# Reading a nanobody's interface with a CYTH domain protein

The target is a CYTH domain-containing protein from Actinomycetaceae: MGVEVERKFLVSGAGWRDLVARSAPIRQGYLLAEPQKVVRVRQFGQRAFLTIKGKQTGLARPEFEYVIPPTDAPGLLRMCSGVVEKVRYDLSVPAALWTVDVFEGANAGLVVLEIEDEPGQDRVSALTRADLPAWVGEEVSEDFAYTNAALSKKPFSTWERA

The starting binder is a nanobody: QVQLQESGGGLVQPGGSLTLSCAASGYTDPIYLSGWFRQAPGKENEGVAAIATNNGAATYADSVKGRFTISRDNAKDTVYLRMNSLKPEDTAIYYCASRAIDRLSDRYEYYWGQGTQVTVSS

Predicted structure:
């Protein structure tokens, strides 16, 4: 059985900039982020969204997403305990979704590549270092600290540095 | 409803050329990326080329760099793949693809054509 896989990498160079097909700013926060209930506010470009996710039962997780007035998003985001700010760049790469997020504000300095399979494909799990451009750095796919929810609570600027 | 229609496939000798085209219609959300992938018998599908709608930024699989050129005619909503110096290993079904952002849910939308056969044989 094929499984859609997302892999996440730190970005160690600027070579991706020539591949940019589009970009949009994102501001995202969580009014509630618990294992059984998530309420997320997201401002993406000129639009805003409210997402409610329920408890996963078996293979199903209820998910509801609503377009909300963009003028409401700042107020809703102020109710969140933390907000992730970034610009998302979609790259011109065939056969898989490549996005580079350049974080801003409290997470400034963090640049993350995400690679995700297109629907019905199972190619990303097999990628190796040799398949990736030189600007792709360390893989952080299994590090929960790099999730948007975790970064909203403990932003990159607060991480201990060597 | 979104429709992608490929044409231009066929039988060609090694070293020959073909140009594939993909006419698109029915989009309701902005397309930001168009491209081609291919599937040879018994192999996983492979991304071949992609081109950004607004600025023309293009990428190619290493196996086709220097031989294939992707282009887009935005006025006709048509994407082309010019394939030169064809080799037997280029034999595959070639699929046109496009990608948009759903204006209501921020989800990526993916569209594919039915495919066109390219056969390179001596």
């Amino acid at each position: 059985m094929g499984v859609e896989v997302e892999r996440k990498f730190l970005v160690s160079g600027a070579g991706w900039r020539d591949l940019v097909a589009r970009s949009a700013p994102i501001r995202q926060g969580y009014l509630l982020a618990e294992p059984q209930k998530v309420v997320r506010v997201r401002q993406f470009g000129q639009r805003a969204f409210l997402t409610i996710k329920g408890k996963q039962t078996g293979l199903a997780r209820p998910e509801f997403e609503y377009v909300i007035p963009p003028t409401d998003a700042p107020g809703l985001l102020r109710m969140c305990s933390g907000v992730v700010e970034k610009v998302r760049y979609d790259l011109s790469v065939p056969a898989a979704l490549w996005t580079v997020d350049v974080f801003e504000g409290a997470n400034a300095g963090l640049v993350v590549l995400e690679i995700e399979d297109e629907p019905g494909q199972d190619r990303v799990s097999a990628l190796t270092r040799a398949d990736l451009p030189a600007w792709v750095g360390e893989e952080v796919s299994e590090d929960f600290a790099y999730t948007n929810a975790a970064l909203s609570k403990k932003p990159f600027s607060t991480w201990e540095r060597a | 409803q979104v429709q992608l229609q490929e044409s231009g496939g066929g039988l060609v000798q090694p070293g020959g050329s073909l140009t594939l085209s993909c006419a698109a219609s029915g989009y309701t959300d902005p397309i930001y990326l168009s491209g081609w992938f291919r599937q040879a018998p018994g192999k996983e599908n492979e991304g071949v080329a992609a081109i950004a709608t607004n600025n023309g930024a293009a990428t190619y699989a290493d196996s086709v760099k220097g031989r294939f050129t992707i282009s887009r005619d935005n006025a006709k909503d048509t994407v082309y793949l010019r394939m030169n110096s064809l080799k037997p290993e280029d034999t595959a079904i070639y699929y046109c693809a496009s990608r948009a952002i759903d204006r209501l849910s921020d989800r990526y939308e993916y569209y594919w054509g039915q495919g066109t056969q390219v056969t390179v044989s001596s």

Residues are numbered sequentially along each chain, not by an antibody scheme. The site spans target residues L19 to R22, a stretch from D90 to L97, strands bearing F44, R47 and F49, and the region around E118. All three of the binder's CDR loops reach it.

Every structure and outcome here is computed, with each mutation's effect inferred from a predicted complex and never measured. Each trial alters the incumbent, the best design so far, and is compared with it.

## CDR2 and the long CDR3 loop

Problem: Binder A57 packs on target L19 and hydrogen-bonds to S92 through its backbone, while binder Y110 rests on E118 and P119. Does A57V/Y110F strengthen predicted binding?

Solution: Yes, it does, and both mutations are carried forward. The new residues keep the same partners, so the tyrosine hydroxyl seems dispensable. Binder R99 gains a hydrogen bond to the target's V93 backbone, and binder T59 leaves L19. Valine may cover that leucine better, though neither mutation is tested alone.

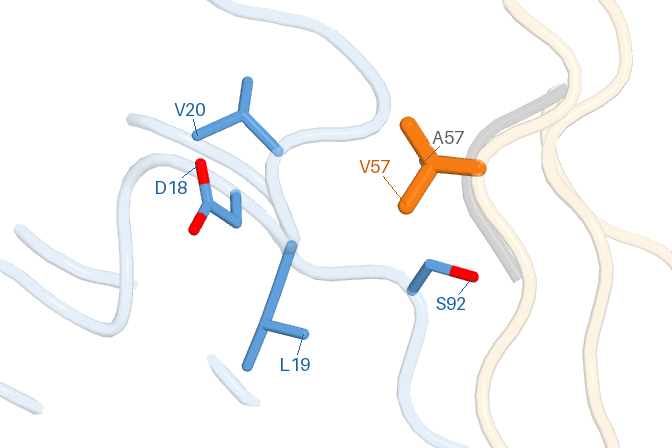
A57V near L19 and S92, with the old side chain gray, the new one orange and target residues blue. The close-ups each come from a single predicted structure, whose polar contacts are dashed; the discussion ignores those that don't recur across predictions.

Problem: Binder S34 has no stable target contact, and L104 only grazes target R47, F49 and V67. Would S34M/L104D be expected to raise or lower binding?

Solution: Lower it, most likely. M34 finds no steady partner either, and D104 brushes F49 and V67 without pairing with R47. A carboxylate beside nonpolar groups may shed water and get nothing in return.

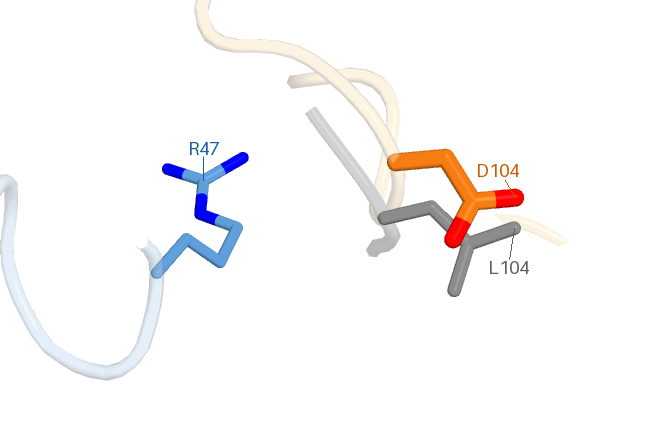
L104D with target R47.

Problem: Binder I101 packs on target R22, and S105 lightly touches R47, F49 and V67. How does I101W/S105M compare with the incumbent?

Solution: It probably underperforms. W101 keeps R22 and reaches F44, but binder D106 loses its own packing on F44, and M105 merely skims F49 and E65. The tryptophan may simply displace a neighbor.

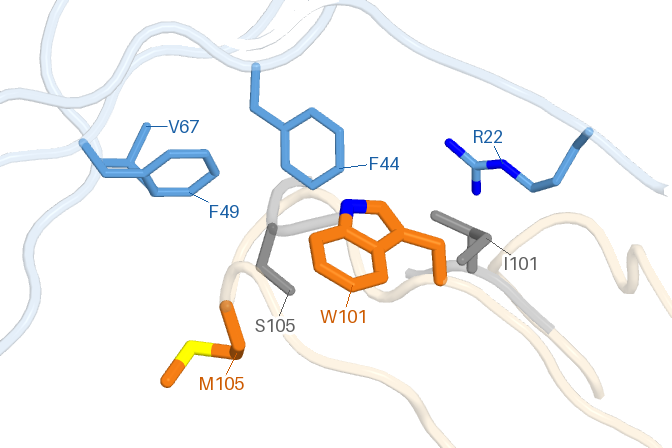
I101W/S105M with target R22, F44, F49 and V67.

## Around target S92, D90 and F44

Problem: Binder N55 hydrogen-bonds to the backbone of target V20. Binder T59 does the same with S92 and also packs against it. Does N55R/T59D weaken or strengthen the modelled association?

Solution: It weakens it greatly, leaving no reliable pose from which to read contacts. Arginine is much longer than asparagine, and aspartate normally cannot donate a hydrogen bond, so both links to the target backbone may be lost.

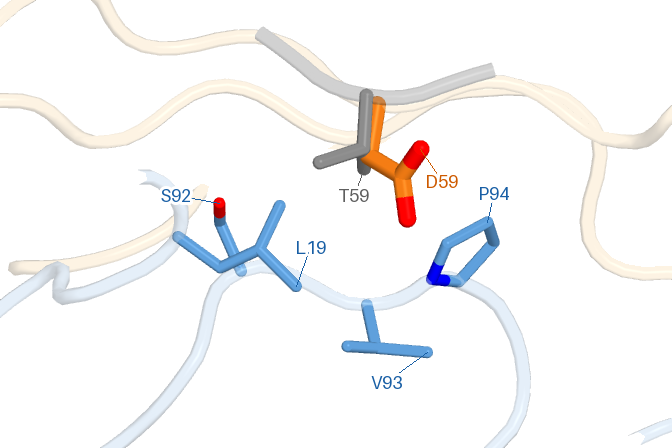
T59D with target L19, S92, V93 and P94.

Problem: Binder Y108 hydrogen-bonds to target D90 and packs on D90 and L97, while F110 lies against E118 and P119. Is Y108R/F110H an improvement in predicted binding?

Solution: No, it is a large regression, and the binder's placement becomes uncertain. Arginine near an aspartate sounds attractive, but a charge may be a poor substitute for a ring that both covers L97 and holds a hydroxyl in place.

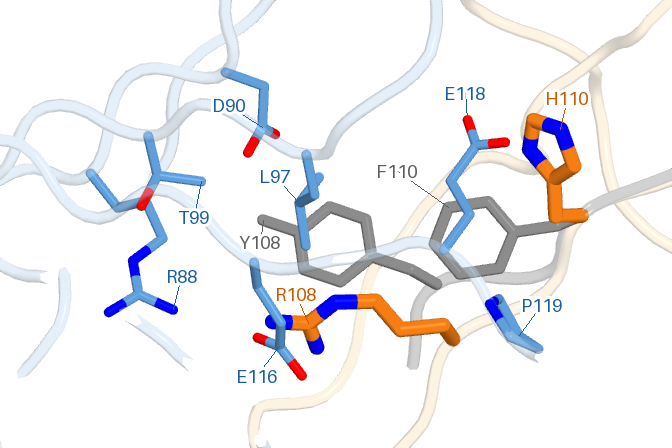
Y108R/F110H overlaid on the earlier pose, with target D90, L97, E118 and P119.

Problem: Binder D106 sits against target F44 and F49, and F110 against E118 and P119. Does D106Y/F110A strengthen predicted binding?

Solution: No, it gets much weaker, with no dependable complex. Tyrosine may be too large for the space beside the two phenylalanines, while alanine removes the ring that rested on P119. Either could be responsible.

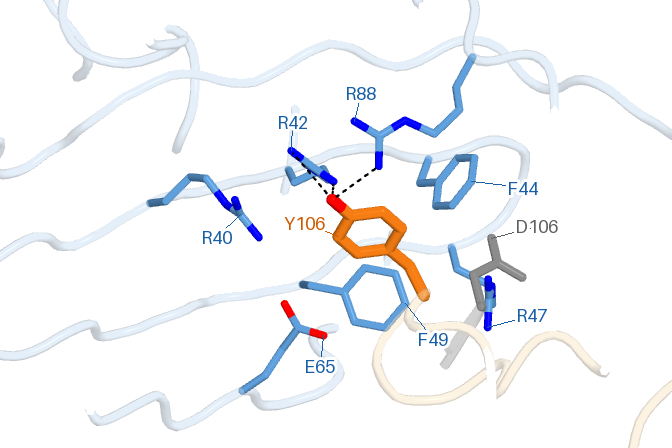
D106Y with target R42, F44, F49 and E65.

Problem: Binder D106 contacts target F44 and F49, and Y108 holds D90 and L97. Would D106W/Y108K be expected to raise or lower binding?

Solution: Lower it sharply, most likely, as the model settles on no arrangement. This trial echoes two earlier changes, bulk at 106 and positive charge at 108. Moving an aromatic ring along the loop apparently does not preserve its usefulness.

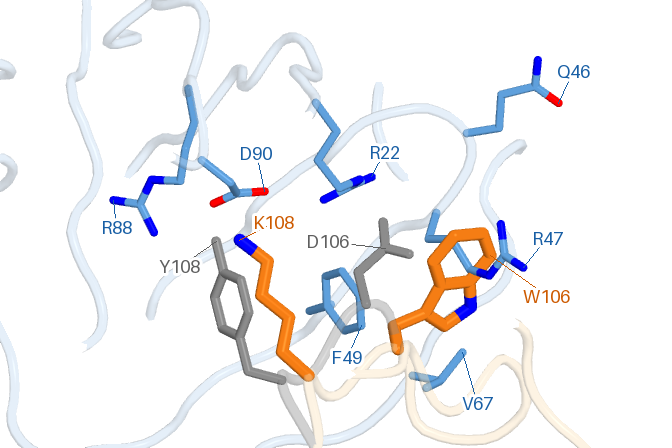
D106W/Y108K overlaid on the earlier pose, with target R47, F49 and D90.

Problem: Binder T59 hydrogen-bonds to the target's S92 backbone. Binder R99 bonds to the backbone of V93 and A96 and forms a salt bridge with E118. How does T59V/R99L compare with the incumbent?

Solution: It probably falls far short, and no trustworthy pose emerges. Valine mimics threonine's shape without its hydroxyl, and leucine offers neither charge nor side-chain donors. Losing these polar links together is a plausible cause.

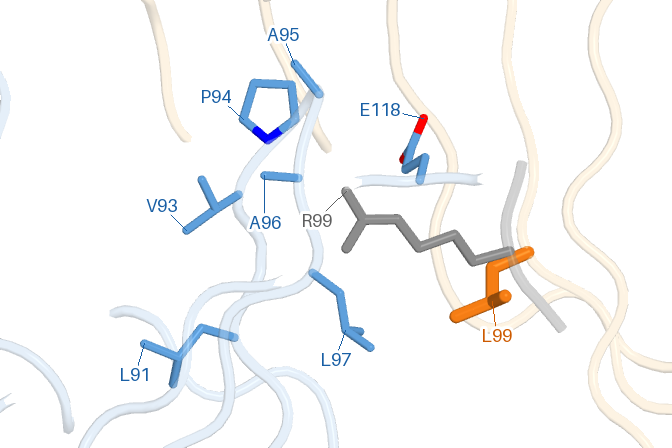
R99L overlaid on the earlier pose, with target V93, A96 and E118.

## CDR1 and CDR2 beside target V20 and A21

Problem: Binder L33 packs on target S92, and R107 just reaches E65. Does L33F/R107Q weaken or strengthen the modelled association?

Solution: It weakens it severely, and the binder has no clear position. These modest contacts do not explain so large a loss. Glutamine does give up a positive charge near an acidic residue, but its share of the effect is unknown.

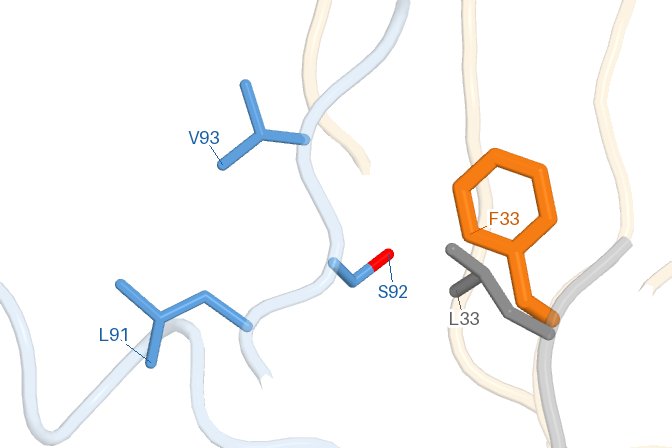
L33F with target L91, S92 and V93.

Problem: Binder I51 makes only glancing contact with target S92, while N55 hydrogen-bonds to the V20 backbone. Is I51H/N55V an improvement in predicted binding?

Solution: No, it is a major regression without a credible pose. Valine cannot make the amide's hydrogen bond. Position 51 also usually faces a nanobody's core, so histidine might disturb the shape of CDR2.

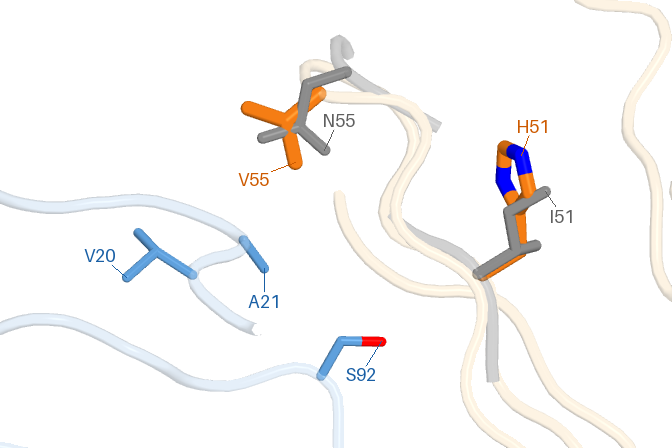
I51H/N55V with target V20, A21 and S92.

Problem: Binder Y32 packs on target A21, R22 and D90, and A50 touches P94. Does Y32E/A50G strengthen predicted binding?

Solution: No, it becomes far weaker, and the docking is unresolved. Glutamate could pair with R22, but it also brings negative charge toward D90 and gives up a broad ring. Glycine removes the methyl group against P94, so both mutations plausibly cost packing.

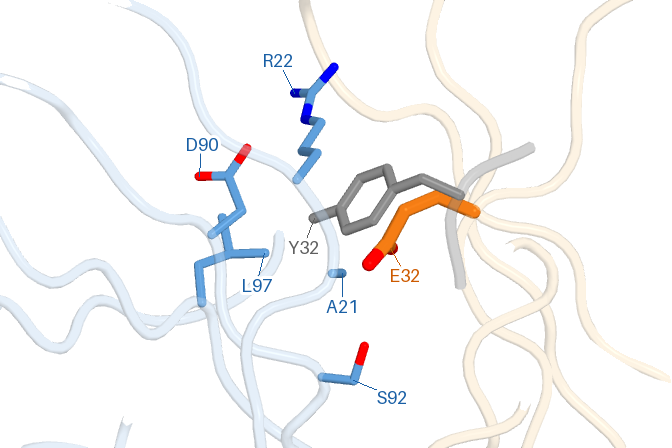
Y32E with target A21, R22 and D90.

## From the R47 strand across to L97

Problem: Binder S34 lacks a lasting target contact, and S105 grazes target R47, F49 and V67. Would S34M/S105G be expected to raise or lower binding?

Solution: Lower it, most likely. G105 now brushes R22 and F44, and binder D106 loses F44. New binder contacts appear, with D102 forming a salt bridge to target R47, L104 packing on Q46 and T59 on L19, yet they do not compensate. Glycine may let the loop shift, although M34, again without a partner, is common to this setback and an earlier one.

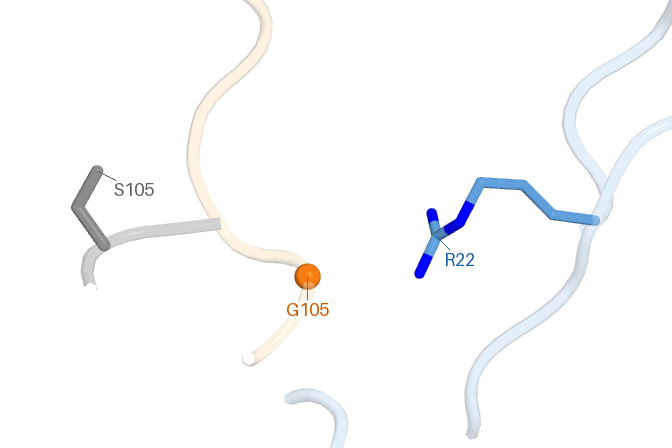
S105G with target R22, the old binder overlaid on the new pose.

Problem: Binder T59 packs on target S92 and bonds to its backbone, and F110 covers E118 and P119. How does T59I/F110V compare with the incumbent?

Solution: It probably does much worse, with no convincing placement. Isoleucine, like aspartate and valine before it, lacks the hydroxyl at 59. Valine, like alanine, lacks the ring at 110. Both patterns are suggestive, but the pairing prevents separating them.

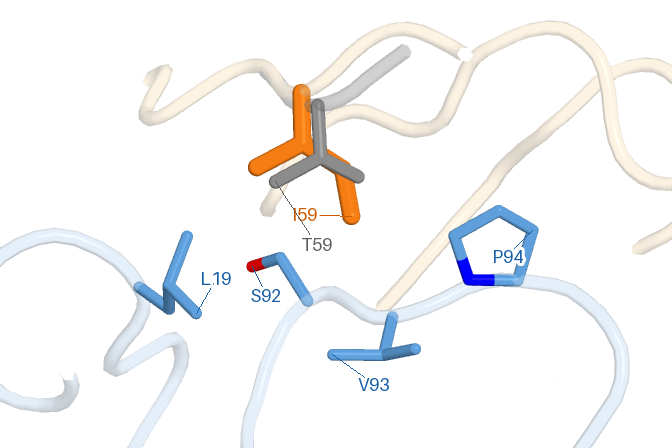
T59I with target L19, S92, V93 and P94.

Problem: Binder V57 packs on target L19 and makes a backbone hydrogen bond to S92, while Y108 engages D90 and L97. Does V57S/Y108R weaken or strengthen the modelled association?

Solution: It weakens it drastically, and the pose cannot be trusted. Serine could keep the backbone bond but offers L19 little nonpolar surface. Arginine at 108 now accompanies a large loss with two different partners, which casts suspicion on it.

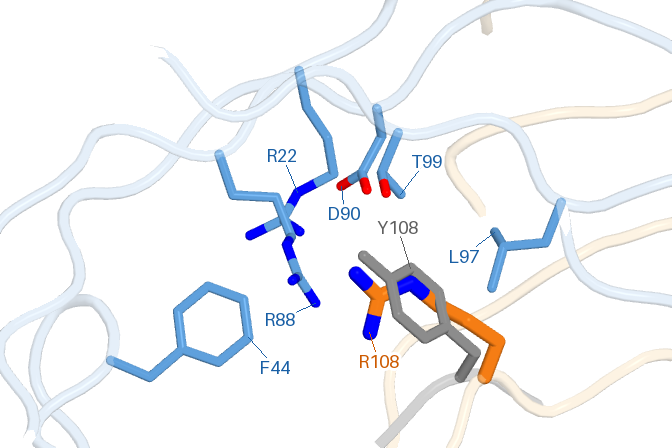
Y108R overlaid on the earlier pose, with target R22, D90 and L97.

Problem: Binder Y32 lies on target A21, R22 and D90, and D102 has no consistent contact in the incumbent. Is Y32W/D102R an improvement in predicted binding?

Solution: Yes, and this variant becomes the incumbent. W32 keeps all three partners and adds L97, suggesting that the larger ring fills available space. Binder R102 and S105 both make backbone hydrogen bonds to target R47, and binder W112 packs on P119. Since R102 bonds through its backbone, any benefit from it may come from loop shape more than charge pairing.

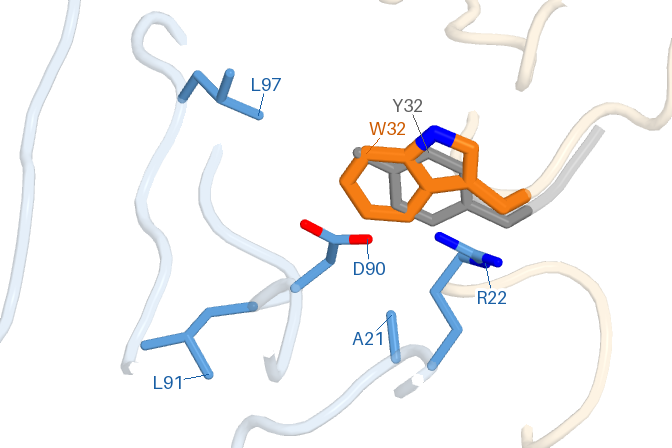
Y32W with target A21, R22, D90 and L97.

Problem: Binder L33 packs on target S92. In this incumbent, binder D106 forms salt bridges with R40 and R42, packs on F44 and F49, and makes a backbone hydrogen bond to E65, whose like charge lies close by. Does L33W/D106S strengthen predicted binding?

Solution: Yes, and both mutations are kept. W33 hydrogen-bonds to the target's V93 backbone, which phenylalanine's side chain could not do. S106 gives up the salt bridges but keeps the packing and backbone bond, and adds a hydrogen bond to E65, plausibly turning repulsion into attraction.

Nearby, binder F37 gains packing on P94, A50 on V93, and A52 a backbone bond to S92. Binder N45 and R99 each lose a hydrogen bond, and T59 its packing on S92. The credit belongs to the pair.

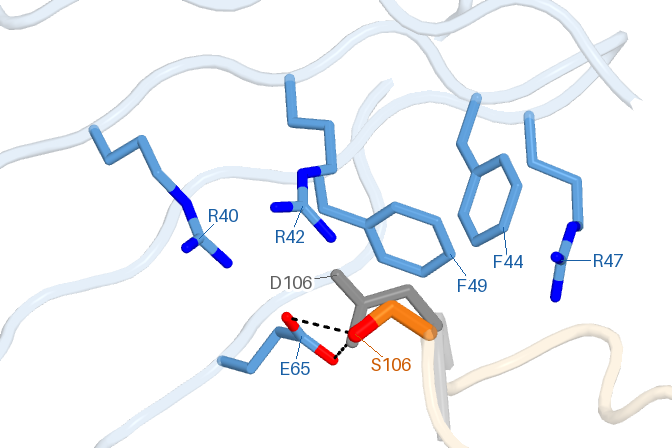
D106S with target R40, R42, F44, F49 and E65.

Problem: Binder S105 makes a backbone hydrogen bond to target R47. Binder Y108 now hydrogen-bonds to both R22 and D90 while packing on D90 and L97. Would S105Y/Y108L be expected to raise or lower binding?

Solution: Lower it steeply, most likely, with no well-defined complex. Leucine preserves nonpolar character but cannot make the tyrosine's hydrogen bonds, and a large ring at 105 may crowd the loop.

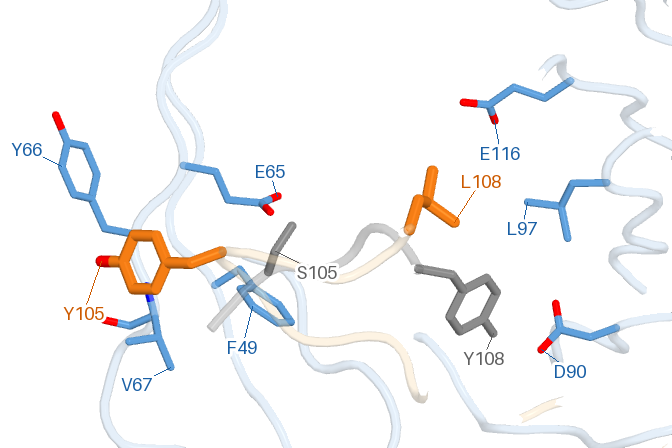
S105Y/Y108L overlaid on the earlier pose, with target F49, E65, D90 and L97.

## What this target wants

The best design carries Y32W/L33W/A57V/D102R/D106S/Y110F. It is predicted to bind far better than the start, with a confidently modelled interface.

Its sequence is: QVQLQESGGGLVQPGGSLTLSCAASGYTDPIWWSGWFRQAPGKENEGVAAIATNNGVATYADSVKGRFTISRDNAKDTVYLRMNSLKPEDTAIYYCASRAIRRLSSRYEFYWGQGTQVTVSS

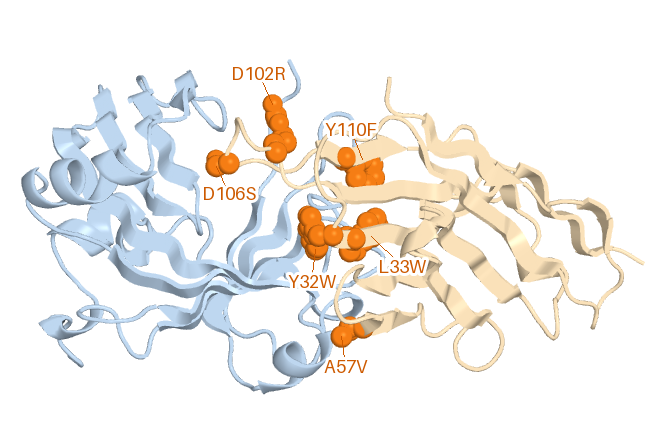
The final complex, with the target pale blue, the binder pale orange and side chains that differ from the start as orange spheres.

Because mutations come in pairs, preferences at single positions remain inferences. The predictions favor aromatic binder residues around target D90 and L97: tryptophan at 32, and tyrosine at 108, whose hydroxyl can reach R22 and D90. They also favor phenylalanine at 110 against E118 and valine at 57 against L19.

The target's exposed backbone appears to want hydrogen-bond donors, with binder W33 serving V93, N55 serving V20 and T59 serving S92. Binder R99 bonds to the A95 backbone and pairs with E118, while R107 ends up bridging the acidic E4, E63 and E116. Near F44, F49 and E65, small, neutral serines at binder positions 105 and 106 fare best.

The predictions argue against bulk at those serines, replacing Y108, shrinking F110, or removing the polar groups at 55, 59 and 99. Adding a charge merely because an opposite one lies nearby is also a poor bet when it sacrifices a well-packed ring.